The surface we are looking at belongs to a CheY-like chemotaxis protein from Rhizobiaceae. It is mostly helical, with leucines and small residues lying among charged side chains, and the binder covering it is a nanobody.

The target sequence is: MQEQNKTALVLDDEMLIALDVEAMLFDLGFARVTVVPSVSEALDYLSREKPDAAVIDFHVRGKNCEPVAGALRSLGVPTVIHSGTSFDPDYHGTFFADFPWLAKPSSREHLASSLSAAIDQSKLTTD

The nanobody starts as: QVQLQESGGGLVQAGGSLRLSCAASGSIGSLSAMGWYRQAPGKQREFVAISLTRPASYAGSVKGRFTISRDNAKNTVYLQMNSLEPEDTAVYYCNVVQGAIEYWGQGTQVTVSA

A model of the two together, with the target as the first chain:
């Protein structure tokens, strides 16, 4: 019964990866998962909806996810960065230091752990 | 069919300030994301600021120096740029996202001299 009607946002332009993450989120008890393949579609979604969690690819179609991650943080949404590279503050910037990073390819256990970390971090930044 | 017109660019000395404006023509809903990107010579276009949520979101390199604001009645977004540095030199582009469609302005040149 926990997380009934919970929603998640997935931003990834690689369909098989996005569908794999979607399936794992359903297994973790999310009732609805919205998959978007571009930064603009993610921003449009966020203009109308607030998800309960997000899994965001760092680069999508040549754009980094900073505007999406910033909007999610402003809304207080637990957010995990899903990337084929490890976090590097010199490359990715210090803004992303406060997000859990999940390496591609990911397992259900690693996704669950990263989401738990993101939930804990969002509680520290709310209000 | 949204058209965007930037203004306010120019040449300024390091440490100076500029204010960019972007006026949108056509129908723009209050739920659209309005923001700024920039492209320096030889580099990819990068995110600067976006006004969608409160507080607004900024790239790390400009946070604390740049402020985005929005006047929905005028369909206009502004970028106040303070403490300008030579590395801020770029063409600045206005961007609107509405209904998952991206609209871009033609860009305005900002040049910061040492």
């Amino acid at each position: 019964m926990q997380e009934q009607n919970k929603t998640a946002l997935v931003l990834d332009d690689e369909m098989l990866i996005a569908l794999d993450v979607e399936a794992m989120l359903f297994d973790l008890g999310f009732a609805r998962v919205t998959v978007v393949p571009s930064v603009s579609e993610a921003l449009d979604y966020l203009s109308r909806e607030k998800p309960d969690a997000a899994v965001i690819d760092f680069h999508v179609r040549g754009k980094n996810c900073e505007p999406v991650a910033g909007a999610l943080r402003s809304l207080g949404v637990p957010t995990v960065i899903h990337s084929g590279t490890s976090f590097d503050p010199d490359y990715h910037g210090t803004f992303f230091a406060d997000f859990p990073w999940l390496a591609k390819p990911s397992s259900r256990e690693h996704l669950a752990s990263s989401l738990s970390a993101a939930i804990d971090q969002s509680k520290l930044t709310t209000d | 069919q949204v058209q965007l017109q930037e203004s306010g660019g120019g040449l300024v000395q390091a440490g100076g300030s500029l204010r960019l404006s972007c006026a949108a023509s056509g129908s723009i809903g209050s739920l659209s994301a309005m923001g700024w990107y920039r492209q320096a010579p030889g580099k990819q276009r990068e995110f600067v600021a976006i006004s969608l949520t409160r507080p607004a979101s900024y790239a790390g390199s400009v946070k604390g120096r740049f402020t985005i604001s929005r006047d929905n009645a005028k369909n206009t977004v502004y970028l106040q740029m303070n403490s300008l540095e030579p590395e801020d030199t770029a063409v600045y582009y206005c961007n609107v996202v509405q209904g998952a469609i991206e609209y871009w302005g033609q860009g305005t040149q900002v040049t910061v001299s040492a």

Numbering runs sequentially along each chain, with no antibody scheme. All structures and changes in binding here are computed, and none is measured.

At the outset, the nanobody's CDR2 lies across target L43, S47 and the stretch from P67 to L75. CDR3 meets target S40, E41 and D44, and its E102 forms a salt bridge with target K63. Framework F47 rests on target E66 and P67. Each variant is built on the best design so far and compared with it.

We begin with T53P/P55F in CDR2. T53 rests against target A71 and L75, while P55 touches target S74 and hydrogen-bonds to it through the backbone. The variant is a poorer predicted binder. It has no reliable pose, so we cannot read its contacts. Moving a proline may reshape the loop, or phenylalanine may be too large.

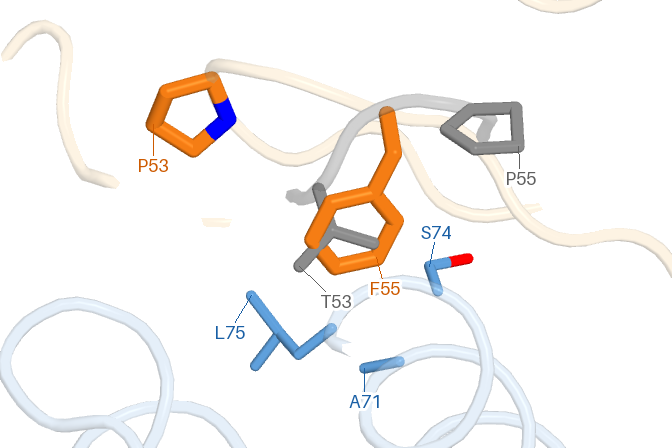
T53P/P55F is laid onto the earlier pose near target A71, S74 and L75, with old side chains gray, new ones orange and target residues blue. Here and below, any dashes link polar atoms that lie close in one sampled model; a bond that most other predictions lack is treated as absent in the text.

In CDR3, V97 sits against target S40 and L43, and the change is V97I. This gives a better predicted binder, and we carry it forward. Isoleucine meets the same residues, although binder I50 loses touch with target P67. The extra carbon probably fills the space beside L43 more snugly.

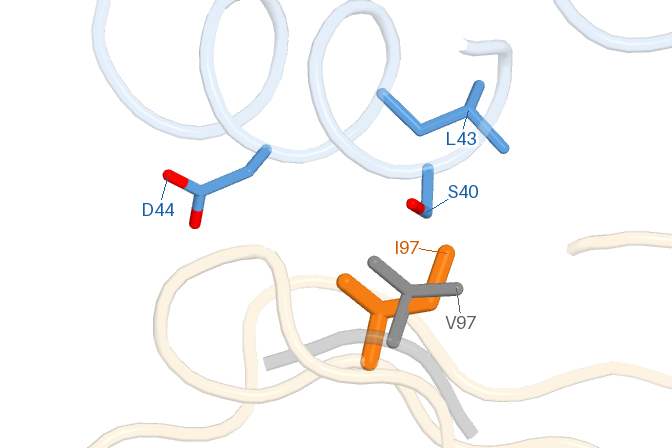
V97I is shown with target S40, L43 and D44.

S32L takes us to CDR1, where the serine touches and hydrogen-bonds to target D44. The result is a much poorer predicted binder, with no convincing placement on the target. Leucine cannot supply that bond, and it likely pushes a bulky, greasy group against a carboxylate.

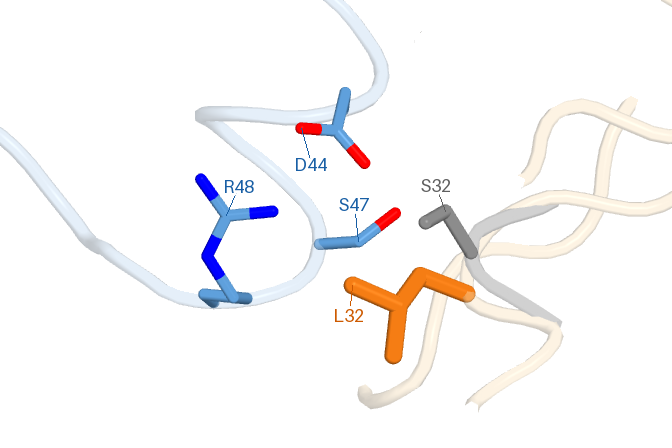
S32L appears beside target D44, S47 and R48.

What about A100H? This CDR3 alanine lies against target E41 and D44, and its backbone bonds to target S40. The variant is a far poorer predicted binder, and its pose is uncertain. Acidic neighbors might seem to invite histidine, but the ring may not fit where a methyl group does.

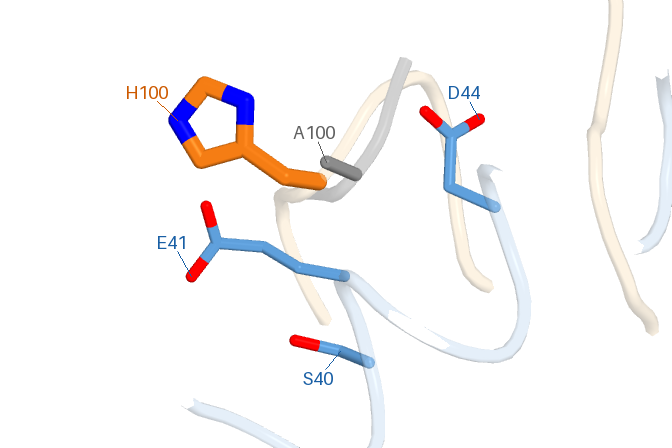
A100H is shown with target S40, E41 and D44.

Back in CDR2 we try P55A/A56T, at two residues that now only graze target S74. The pair makes a better predicted binder and is kept. A55 settles against target L75, and the backbone of T56 bonds to S74. Elsewhere, binder L52 gains target L46, and binder L31 bonds to target S47 and leans on R48, while the S32 bond to target D44 and the A100 bond to target S40 disappear. Removing the proline may let the loop reseat, though we cannot separate the two changes.

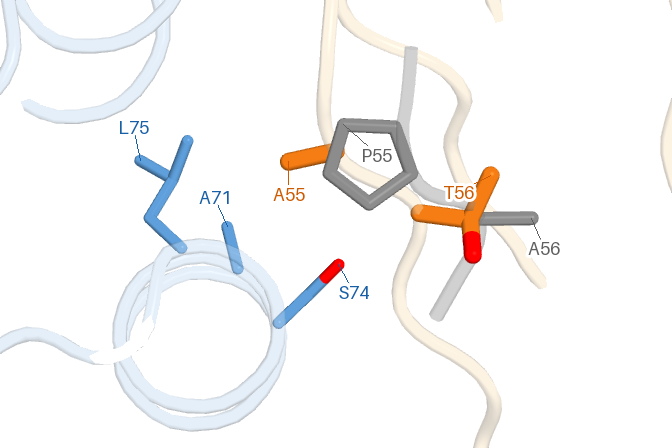
P55A/A56T is drawn beside target A71, S74 and L75.

S57D/I97A alters two loops. S57 in CDR2 lies on target G70, and I97 now contacts target S40, L43 and D44. We get a much poorer predicted binder, without a dependable pose. Aspartate puts a negative charge in a close spot near target E66, and alanine gives up packing on L43. Either could be responsible.

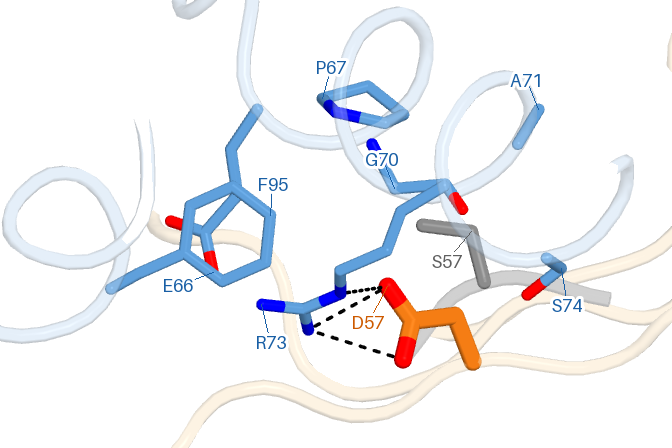
S57D is shown with target G70 and neighbors including E66, P67 and A71.

Next comes A59Y, at a CDR2 alanine that just brushes target E66. This one is a poorer predicted binder. Tyrosine does pack against E66, but the backbone bond from binder G60 to that residue is lost. Binder L31 also lets go of the target, while S32 and A100 recover their earlier bonds. The ring seems to gain its contact by shifting its neighbors.

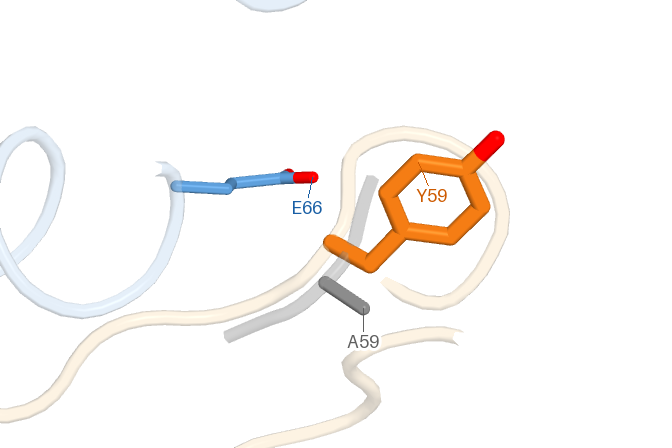
A59Y is shown next to target E66.

One position earlier, Y58 also has only a glancing contact with target E66. With Y58D, predicted binding is about the same, and we keep the tyrosine. Aspartate is equally remote. Binder L31 and I50 lose contacts while S32 and A100 regain bonds, with little net effect. This side chain probably contributes little to the interface.

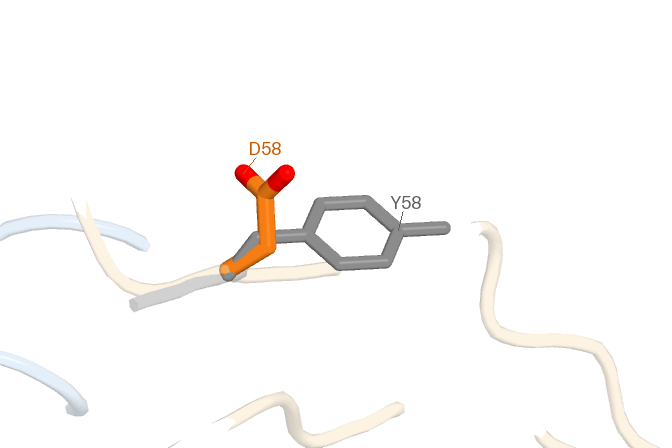
Y58D is shown with no target residue close enough to draw.

Now consider S57A, where the serine lies on target G70. The variant is a better predicted binder and becomes the best design so far. Alanine keeps that contact. Glycine has no side chain, so it leaves a flat patch of helix that plausibly suits a methyl group better than a hydroxyl, which is costly to strip of water. The gain comes even though the nanobody's own K63 now approaches target R73, a like charge.

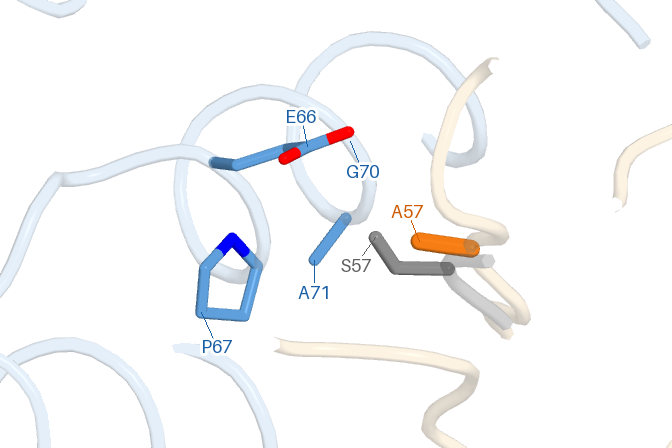
S57A is drawn with target E66, P67, G70 and A71.

T53S/E102D shortens two side chains. T53 by now hydrogen-bonds to the backbone of target S47, and E102 touches target S40 and pairs with target K63. Predicted binding hardly moves, and neither change is kept. Serine preserves the bond, while aspartate loses the salt bridge and bonds to S40 instead. One polar contact may be standing in for another.

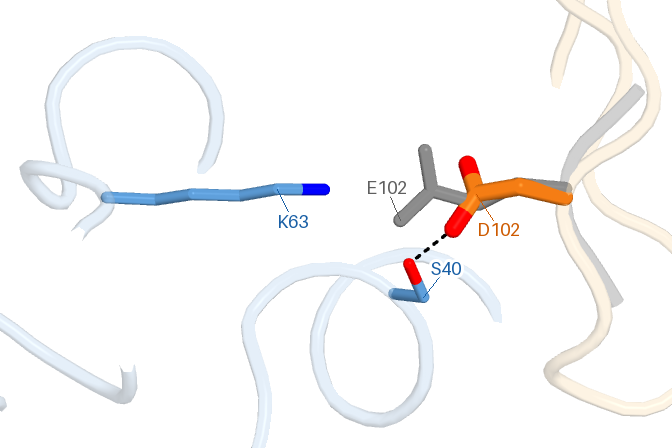
E102D is shown with target S40 and K63.

With T56P we change the residue whose backbone bonds to target S74. That leaves us with a poorer predicted binder. The bond survives, but binder L31 loses target S47 and R48, S32 returns to target D44, and the like charges separate. Proline's ring may constrain CDR2 enough to alter how the whole nanobody sits.

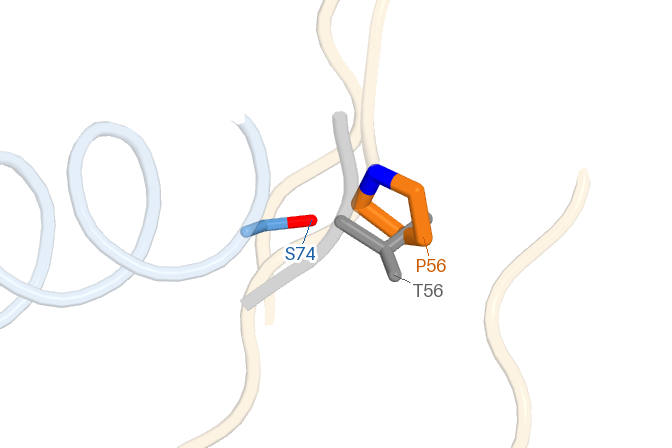
T56P appears next to target S74.

Its neighbor A55 rests on target L75, and here we try A55N. It is a much poorer predicted binder. Yet asparagine touches target S74 and L75 and hydrogen-bonds to both S74 and the backbone of A71. The visible cost is the bond from binder G60 to target E66, which hardly explains so large a drop. Perhaps a bigger, polar group fits badly against leucine. Added hydrogen bonds clearly do not guarantee a better prediction.

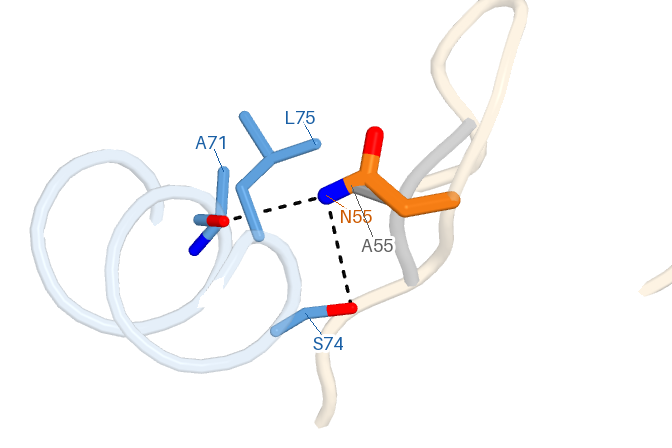
A55N is shown among target A71, S74 and L75.

L52K concerns a CDR2 leucine nestled against target L46, S47 and A71. This variant is a far poorer predicted binder, and no trustworthy pose emerges. The patch is largely nonpolar, so lysine probably sacrifices leucine's close fit while partly burying a charge.

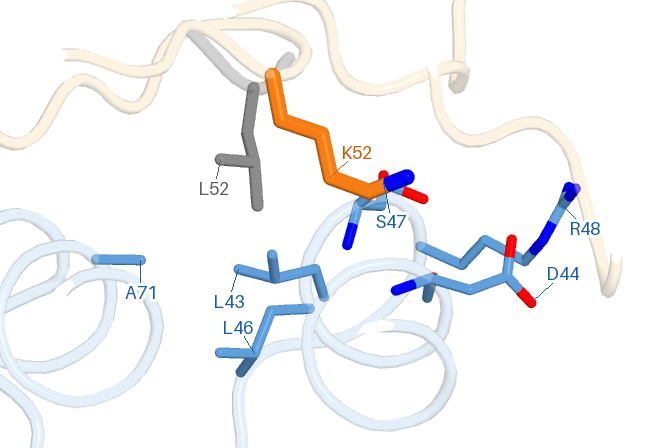
L52K is laid onto the earlier pose, with target L46, S47, A71 and their neighbors.

In T56I/G99Y, both original residues bond through their backbones, T56 to target S74 and G99, in CDR3, to target D44. Predicted binding is essentially unchanged, so the pair is set aside. Both bonds persist, binder A100 adds a backbone bond to D44, and binder K63 moves away from target R73. Main-chain contacts can evidently survive quite different side chains.

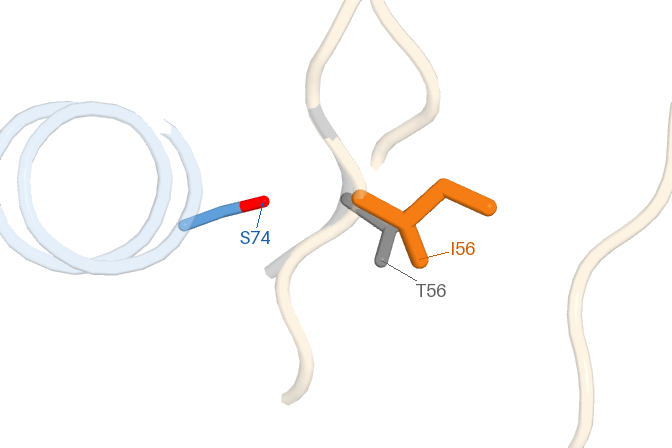
T56I is shown beside target S74.

Then there is L31F/G99N. L31 in CDR1 leans on target R48 and bonds through its backbone to target S47, and G99 has its bond to target D44. The prediction comes out about level, and we keep neither change. Phenylalanine finds no stable contact, asparagine only skims D44 and R48, and binder T53 loses its bond to S47. Binder S32 and A100 both gain bonds to D44, which may compensate.

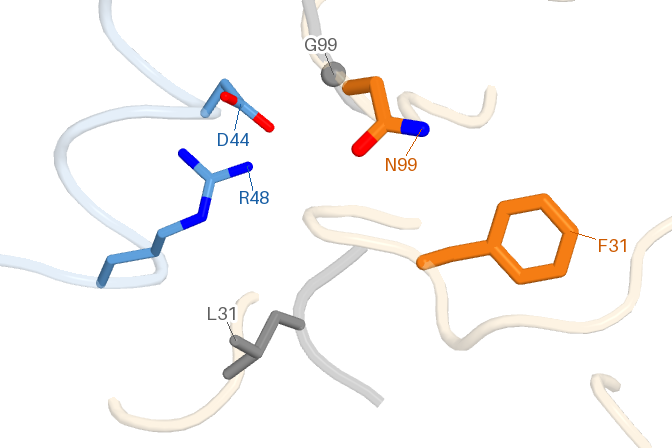
L31F/G99N is shown near target D44 and R48, with the old binder laid onto the new pose.

I50Y/A100I enlarges two residues. I50 in CDR2 touches target L43, while A100 lies on target E41 and D44 and again bonds to S40. Together they yield a poorer predicted binder. Isoleucine keeps alanine's contacts, tyrosine adds target P67 to L43, and binder A57 reaches target A71. These contacts do not explain the loss, though crowding at either position is possible.

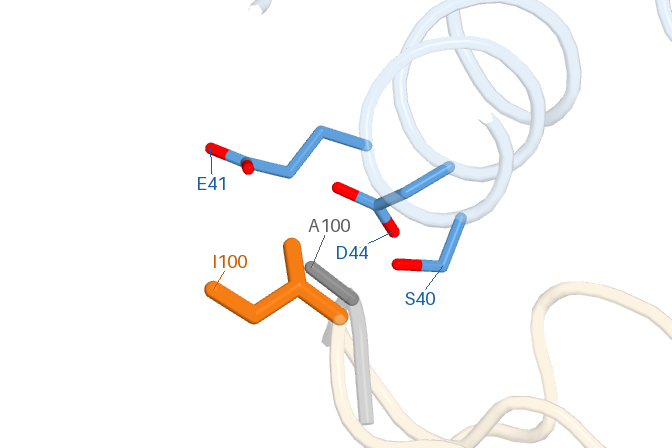
A100I is drawn with target S40, E41 and D44.

We return to the alanine on target L75 with A55R. The outcome is a much poorer predicted binder that cannot be placed with confidence. Arginine is long and charged, and taken with the asparagine result, this suggests a site suited to something small and nonpolar.

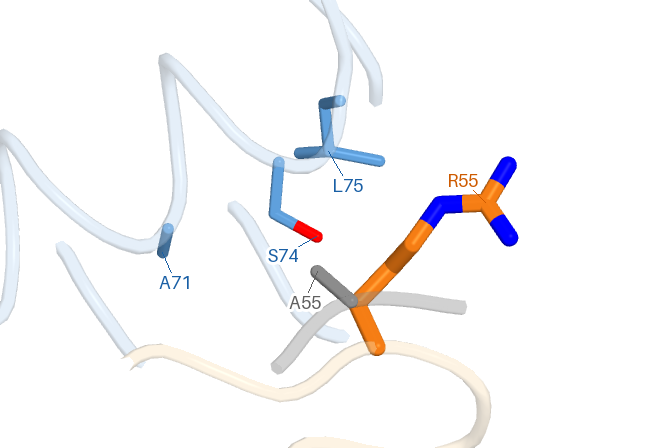
A55R is shown with target A71, S74 and L75.

L31M replaces the leucine that rests on target R48 and bonds to target S47. It is neither a better nor a poorer predicted binder, and leucine stays. Methionine reproduces both contacts, presumably because either side chain can lie along the arginine's hydrocarbon stem.

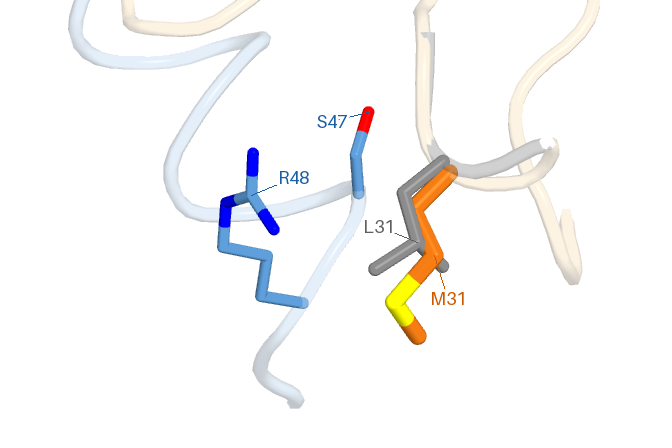
L31M appears with target S47 and R48.

The best design overall carries P55A/A56T/S57A/V97I. It is a much better predicted binder than the starting nanobody, with an interface modelled at moderate confidence.

Its sequence is: QVQLQESGGGLVQAGGSLRLSCAASGSIGSLSAMGWYRQAPGKQREFVAISLTRATAYAGSVKGRFTISRDNAKNTVYLQMNSLEPEDTAVYYCNVIQGAIEYWGQGTQVTVSA

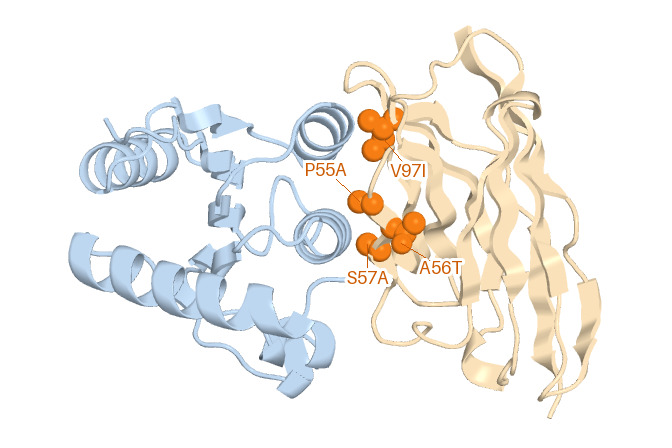
The final complex shows the target in pale blue and the binder in pale orange, with side chains that differ from the start as orange spheres.

So what does this target want? The predictions favor closely fitted, nonpolar side chains on its helices: isoleucine at binder 97 against target L43, leucine at 52 against target L46 and A71, and alanines at 55 and 57 against target L75 and G70. Binder F47 and I50 complete the packing on target P67 and L43.

Around these, the models retain backbone bonds from binder 56 to target S74, 60 to E66, 99 to D44 and 100 to S40, along with a hydroxyl at binder 53 for target S47 and an acid at 102 near target S40 and K63. They favor keeping serine at binder 32 and alanine at 59 and 100. Binder 31 and 58 look more forgiving, as does 99, though it is only changed in pairs.

The predictions argue against lysine at 52, large or polar side chains at 55, proline at 56, leucine at 32 and rings at 59 or 100. With less certainty, because these changes come together, they also disfavor an acid at 57 and shrinking 97. On this surface, they favor a small adjustment in fit over added bulk or charge.